The target is the sulfur reduction protein DsrE from Bifidobacterium.

Target sequence: MTDTLLESNPLILHASDLPEDVGRALRTAAAIVGDAECADTVLIVVNHTAISGLKTVSASDIPDGVGLVACAAAMRSHQIGEEDIPEIVRIVPSGMVFLAQMQPVQSGYIRL

Starting minibinder sequence: MEKFLAQFNSKQQDIVRGLVRDIDHGDDDDEFLEQFKSTAETNWQKKTAKFVEKHHNFVKRLRALGLMN

Here is the predicted structure of the unmutated complex.
Amino acid sequence: MTDTLLESNPLILHASDLPEDVGRALRTAAAIVGDAECADTVLIVVNHTAISGLKTVSASDIPDGVGLVACAAAMRSHQIGEEDIPEIVRIVPSGMVFLAQMQPVQSGYIRL
Amino acid sequence: MEKFLAQFNSKQQDIVRGLVRDIDHGDDDDEFLEQFKSTAETNWQKKTAKFVEKHHNFVKRLRALGLMN
């Protein structure tokens, strides 16, 4: 799912400040992919102090067309293991480097 | 830092600030930063990679001298 989304120029939602931003990003993403006049695909990138919000996400919370990307560095800093988050979540070494690499190919970027 | 950021749009600025914040907090990854530098293609990416590398080296030196956590 997430790998296919990387090839489609996704709209990026960046959750970085509060754990609650993850849930907010998921609700926003669901509305976006459910609206024919909005983007078809959304990628949610989670890092920094928002990373703890991933611990309350289940696979059923992630709509079709939506991918989640987690920052491994933030996970380490907050003692979050891969077993603590849904298997479908893509883990990258650094969320911010991932965003920098995506900058020229993303269709849009919204920091929550 | 503000002079460097002034040449970019607000979205680009946010990403640079996040990269710097990660370095300042010890949440960076040396190998991934080097990968970003080696794969940078756009003008913004190249300038950002150079800026971030310089900041990263400075912070590493401060930590090695015991002047920063």

All structures and binding effects described here come from computation, not from measurement.

## Mutant 1: Arg21Asn/Asp22Met/Asp27Met

In the starting binder, Arg21 on helix 2 hydrogen-bonds to the target's His48 but lies near the like charge of its Arg111. Binder Asp22 grazes target Asn47, Ser94 and Met96, and loop residue Asp27 hydrogen-bonds to target Ser77. With all three replaced, predicted affinity falls. No reliable complex emerges, possibly because two polar anchors go at once.

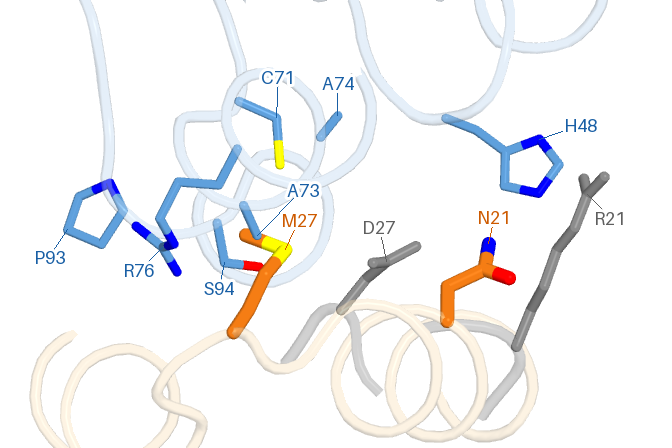
Arg21Asn and Asp27Met overlaid on the starting pose near target His48, Ala73 and Arg76, with old side chains gray, new ones orange and target residues blue. Throughout, dashed lines are the polar contacts of just the one model drawn; only those that persist from model to model count as bonds in the text.

## Mutant 2: Phe36Tyr

This mutation adds a hydroxyl to Phe36, a helix 3 residue resting on the target's Val97 and Ala100. The modelled interaction gets weaker, and the binder's placement becomes uncertain. The nonpolar patch probably offers the hydroxyl no partner to replace the water it must shed.

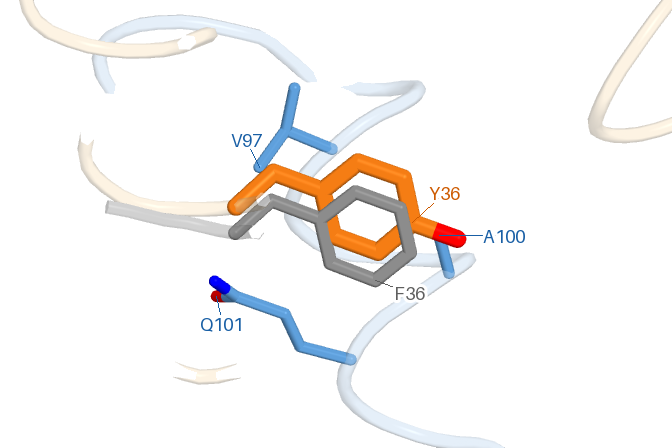
Phe36Tyr beside target Val97, Ala100 and Gln101.

## Mutant 3: Ile15Trp/Gln35Lys

Ile15 on helix 2 nestles among target Met96, Leu99, Ala100 and Gln103, whereas Gln35 on helix 3 only brushes target Gln101. Predicted affinity falls for the pair, with no dependable binding geometry. Tryptophan may be too bulky for the isoleucine site, although the lysine could also contribute.

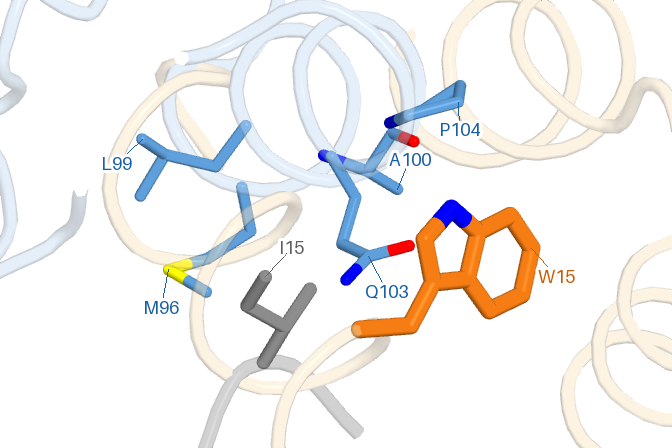
Ile15Trp overlaid on the starting pose among target Met96, Leu99, Ala100 and Gln103.

## Mutant 4: Lys11Thr/Asp27Glu/Asp28Phe

Lys11 on helix 2 lies against target Tyr109. In the binder's loop, Asp27 hydrogen-bonds to target Ser77, and Asp28 has no lasting contact. Predicted affinity rises sharply, and this mutant becomes the incumbent.

Thr11 keeps the Tyr109 contact, Glu27 adds packing to the Ser77 hydrogen bond, and Phe28 just reaches target Val97. Binder Arg21 also no longer sits close to target Arg111. Glutamate's longer reach and reduced charge repulsion may both help, but the three mutations cannot be credited separately.

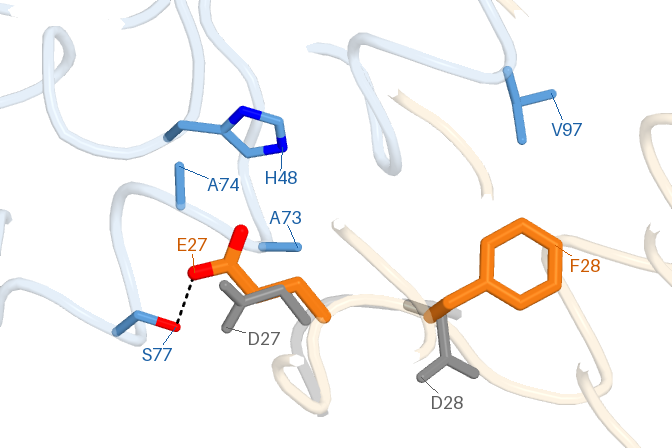
Asp27Glu and Asp28Phe with target His48, Ala74, Ser77 and Val97.

## Mutant 5: Ile15Gly/Glu27Ser/Gln45Leu

Three binder contacts are altered: Ile15 against the target helix around Met96, Glu27 at target Ser77, and Gln45 on helix 4, which hydrogen-bonds to the backbone of target Ala100. The modelled interaction gets much weaker, and the binder cannot be placed with confidence. Glycine removes a hydrophobic side chain and tends to destabilize helices, while leucine's side chain cannot hydrogen-bond; either could account for the loss.

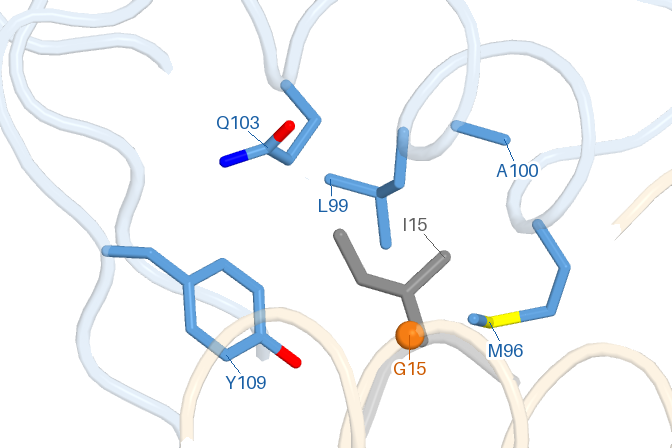
Ile15Gly overlaid on the incumbent's pose near target Met96, Leu99, Ala100 and Gln103.

## Mutant 6: Leu19Phe

Leu19 on helix 2 contacts target Met96 and Val97. With phenylalanine here, predicted affinity rises, and the mutation is carried forward. The ring keeps both contacts and extends to target Ala100, probably covering the hydrophobic surface more fully. Nearby, binder Arg21 shifts its hydrogen bonding from target His48 to Ser16, and binder His25 settles against His48.

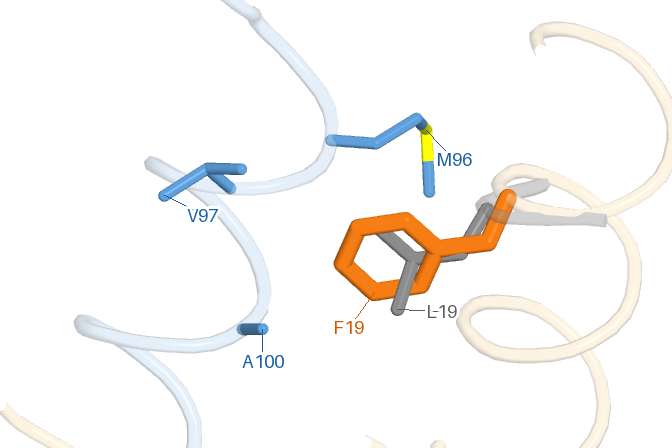
Leu19Phe with target Met96, Val97 and Ala100.

## Mutant 7: Arg21Tyr/Glu27Tyr

The incumbent's Arg21 hydrogen-bonds to target Ser16, pairs with Asp17 and leans on His48, while its Glu27 engages target Ala74 and Ser77. Tyrosine at both positions makes the modelled interaction far weaker. Both rings touch His48, and Tyr27 still meets Ala74 and Ser77, but the salt bridge and the hydrogen bonds to both serines disappear. Aromatic packing seems a poor substitute on this polar surface.

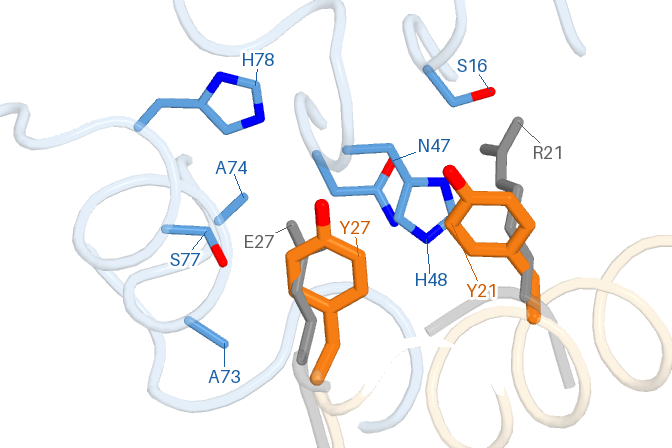
Arg21Tyr and Glu27Tyr near target Ser16, His48, Ala74 and Ser77.

## Mutant 8: Phe19Tyr/Asp22Met/Phe36Glu

Binder Phe19 and Phe36 together cover target Met96, Val97 and Ala100, and binder Asp22 skims target Asn47, His48 and Met96. Predicted affinity falls steeply, leaving no trustworthy model of the contacts. Burying a hydroxyl and a carboxylate on the hydrophobic patch is a likely cost, though the methionine may add to it.

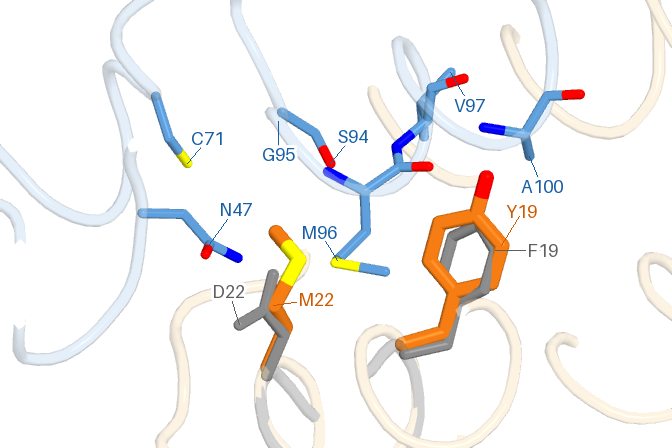
Phe19Tyr and Asp22Met overlaid on the incumbent's pose near target Asn47, Met96, Val97 and Ala100.

## Mutant 9: Phe36Leu

A smaller nonpolar side chain replaces the Phe36 ring that lies on target Val97 and Ala100. The modelled interaction weakens. Leucine scarcely reaches either residue, and binder Asp29 loses a salt bridge to target Arg76. Taken with Phe36Tyr, this suggests that the site needs both bulk and a nonpolar tip.

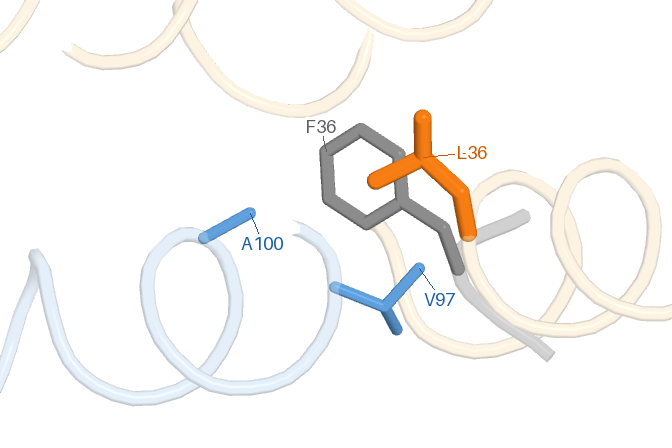
Phe36Leu opposite target Val97 and Ala100.

## Mutant 10: Phe32Leu

The same substitution is made one turn earlier in helix 3, where Phe32 touches target Ala73, Pro93 and Ser94. Predicted affinity is essentially unchanged, and the incumbent stays. Leucine retains the Pro93 and Ser94 contacts, so an aromatic ring appears dispensable here.

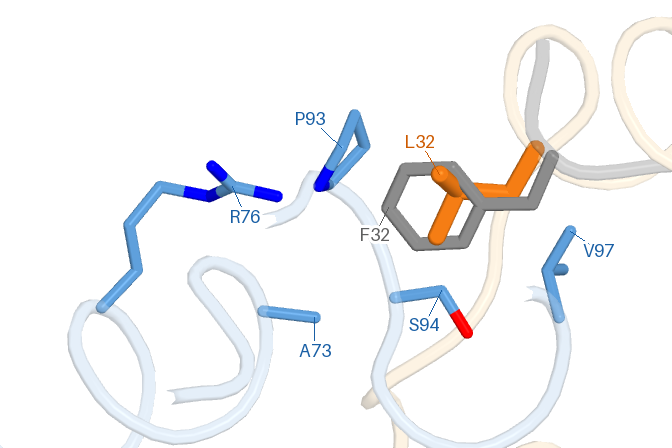
Phe32Leu with target Ala73, Pro93 and Ser94.

## Mutant 11: Phe32Ile/Thr39Ile

Isoleucine replaces two helix 3 residues: Phe32, still on target Ala73, Pro93 and Ser94, and Thr39, which hydrogen-bonds to target Gln101. The modelled interaction gets stronger, and both mutations enter the incumbent.

Ile32 keeps only the Ser94 contact, and Ile39 trades the hydrogen bond for packing against Gln101. Contacts elsewhere lapse, including the salt bridge from binder Asp29 to target Arg76, so the contact pattern does not readily explain the gain. The neutral Phe32Leu result hints at a role for Ile39 without isolating it.

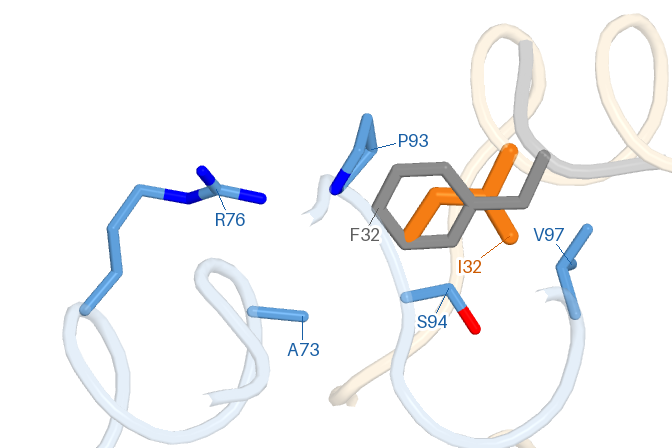
Phe32Ile near target Ala73, Arg76, Pro93 and Ser94.

## Mutant 12: Gly18Ser/Arg21Asp

On helix 2, Gly18 makes glancing contact with target Met96, and Arg21 engages target Ser16, Asp17 and His48. Predicted affinity falls when both change. Ser18 gains contact with Met96 and a hydrogen bond to target Arg111, but Asp21 finds no stable partner, and binder Ile15 slips off target Leu99 and Ala100. Reversing the charge that paired with Asp17 plausibly outweighs whatever serine adds.

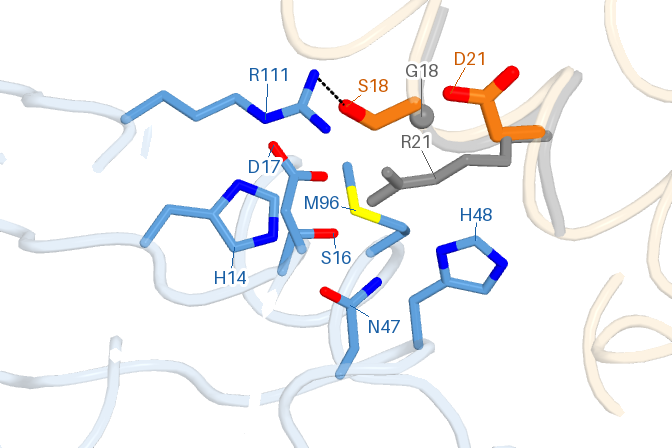
Gly18Ser and Arg21Asp with target Ser16, Asp17, His48, Met96 and Arg111.

## Mutant 13: Arg21Gly/Asp22Ser/Glu27Lys

Binder Arg21 and Glu27 both touch target His48 and hydrogen-bond to target Ser16 and Ser77, respectively; binder Asp22 has only marginal contacts. The result is a far weaker modelled interaction. Ser22 hydrogen-bonds to His48, but Gly21 loses nearly all of arginine's contacts, and Lys27 packs without bonding to Ser77. Lost polar interactions, perhaps with a helix loosened by glycine, are the likely cause.

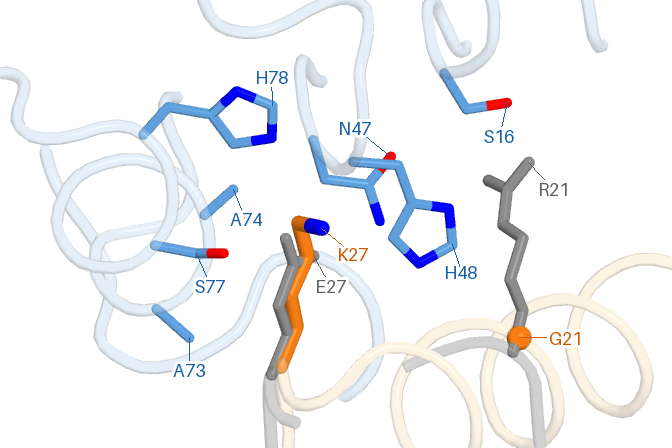
Arg21Gly and Glu27Lys near target Ser16, His48, Ala74 and Ser77.

## Mutant 14: Gln35Leu

In the incumbent, Gln35 lies across target Pro93 and Val97. Predicted affinity holds about level with leucine, which is not retained. The same contacts persist, suggesting that the amide contributes little.

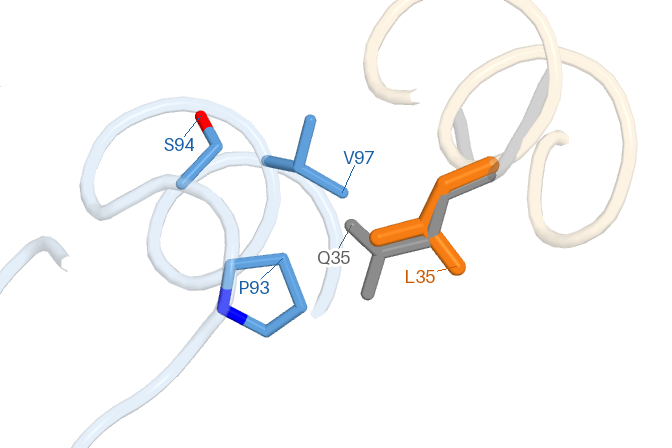
Gln35Leu beside target Pro93, Ser94 and Val97.

## Mutant 15: Asp22Gln/Asp29Glu

Two lightly engaged binder residues are lengthened: Asp22, next to target Asn47, Ser94 and Met96, and loop residue Asp29, next to target Arg76. Predicted affinity falls markedly. Yet Gln22 rests on Met96 and Glu29 forms a salt bridge with Arg76, so the contacts do not explain the result. Position 22 may require a short or acidic side chain.

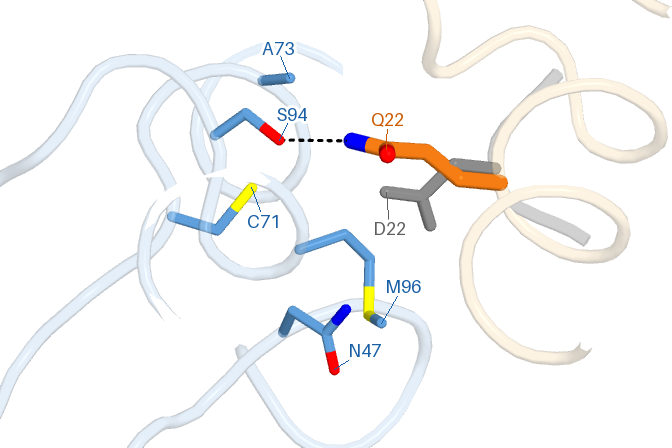
Asp22Gln among target Asn47, Ser94 and Met96.

## Mutant 16: Ile15Met/Phe19Asn

Ile15 and Phe19 sit a turn apart on helix 2, and both contact target Met96 and Ala100. The modelled interaction becomes much weaker. Met15 gains target Tyr109 but gives up Ala100 and Gln103, while Asn19 hardly reaches Met96 and Val97. A small polar residue at position 19 probably leaves the hydrophobic patch poorly covered, and methionine's altered fit may compound this.

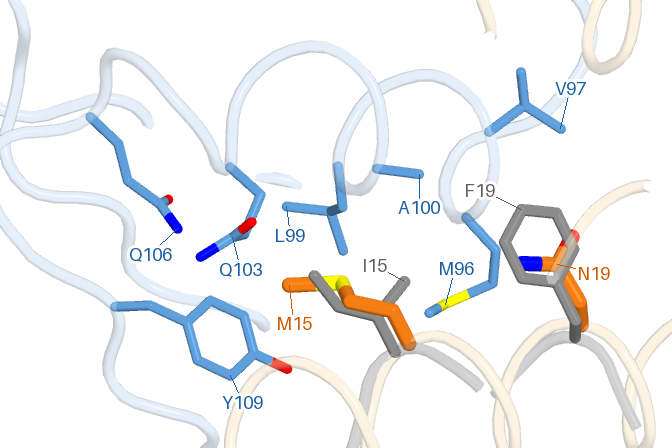
Ile15Met and Phe19Asn with target Met96, Val97, Ala100 and Tyr109.

## Mutant 17: Glu27Ser/Gln35Met

Binder Glu27 touches target His48 and Ala74 and hydrogen-bonds to Ser77; binder Gln35 rests on target Pro93 and Val97. There is no appreciable change in predicted affinity, and the incumbent stands. Ser27 preserves the Ser77 bond and meets target Ala73, while Met35 keeps glutamine's contacts. The hydrogen bond may therefore matter more than charge or length at position 27, and the loss in mutant 5 more likely reflects its other mutations.

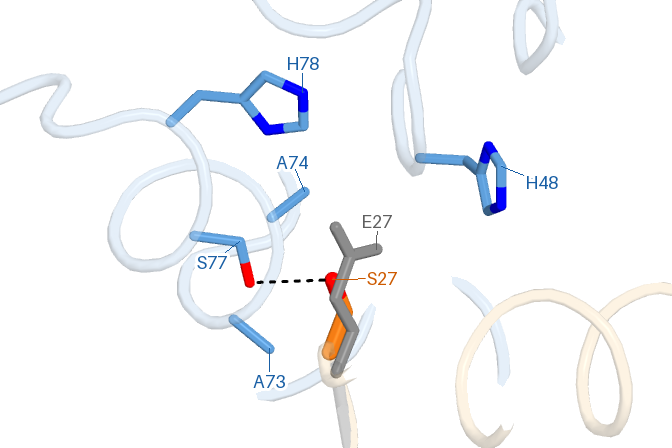
Glu27Ser near target His48, Ala73, Ala74 and Ser77.

## Mutant 18: Asp14Gln/Trp44Phe

Asp14 on helix 2 forms a salt bridge with target Arg111, and Trp44 on helix 4 covers target Ala100 and Gln103. The modelled interaction remains about as strong, and neither mutation is kept. Gln14 hydrogen-bonds to Arg111 and contacts target Tyr109, whereas Phe44 merely grazes Gln103. A gain may offset a loss, or both effects may be small.

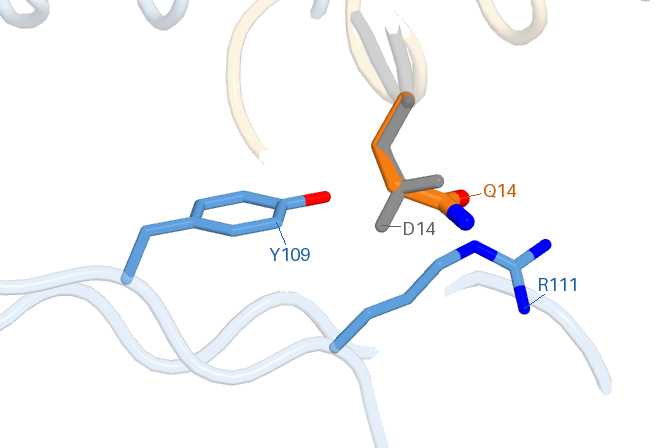
Asp14Gln with target Tyr109 and Arg111.

## Mutant 19: Thr11Ile/Asp22Tyr/Trp44Asn

In the binder, Thr11 contacts target Tyr109, Asp22 borders target Asn47, Ser94 and Met96, and Trp44 lies on target Ala100 and Gln103. Predicted affinity falls heavily, and no convincing bound arrangement is found. Crowding by tyrosine and loss of the aromatic surface at position 44 are both plausible causes.

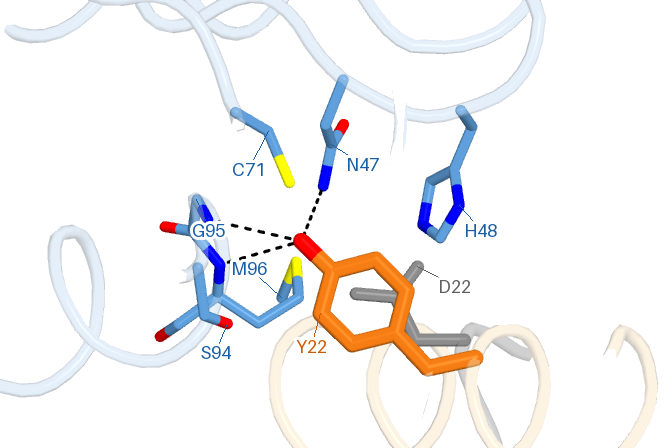
Asp22Tyr near target Asn47, His48, Ser94 and Met96.

## The final design and the target's preferences

The best design overall is mutant 11, which carries Lys11Thr/Leu19Phe/Asp27Glu/Asp28Phe/Phe32Ile/Thr39Ile. Its interface is modelled with confidence, and its predicted affinity is far above that of the starting binder.

Final sequence: MEKFLAQFNSTQQDIVRGFVRDIDHGEFDDEILEQFKSIAETNWQKKTAKFVEKHHNFVKRLRALGLMN

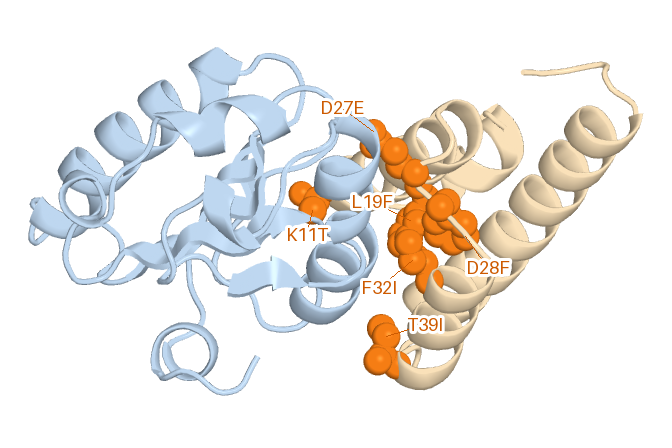
The whole final complex, with the target pale blue, the binder pale orange and side chains that differ from the start shown as orange spheres.

The predictions favor close-fitting nonpolar cover for the target's Met96, Val97, Leu99 and Ala100, supplied by binder Ile15, Phe19 and Phe36. Single mutations give the firmest evidence: phenylalanine is preferred to leucine at position 19, and to both leucine and tyrosine at position 36. Around this core, binder Ile39 meets target Gln101, while Trp44 and Gln45 meet target Ala100. The edges are more permissive, accepting aliphatic residues at binder positions 32 and 35, and Phe44 when paired with Gln14.

On the neighbouring polar surface, the predictions favor arginine at binder position 21 for target Ser16, Asp17 and His48, and a hydrogen-bonding glutamate or serine at position 27 for target Ser77. Binder Asp22 also seems worth keeping despite its sparse contacts. Every mutant that replaces it, Arg21 or Ile15 has lower predicted affinity, although none of these is changed alone. The models argue against polar or undersized side chains in the core, against exchanging the polar anchors for aromatic bulk, and against treating an added contact as sufficient evidence of a better design.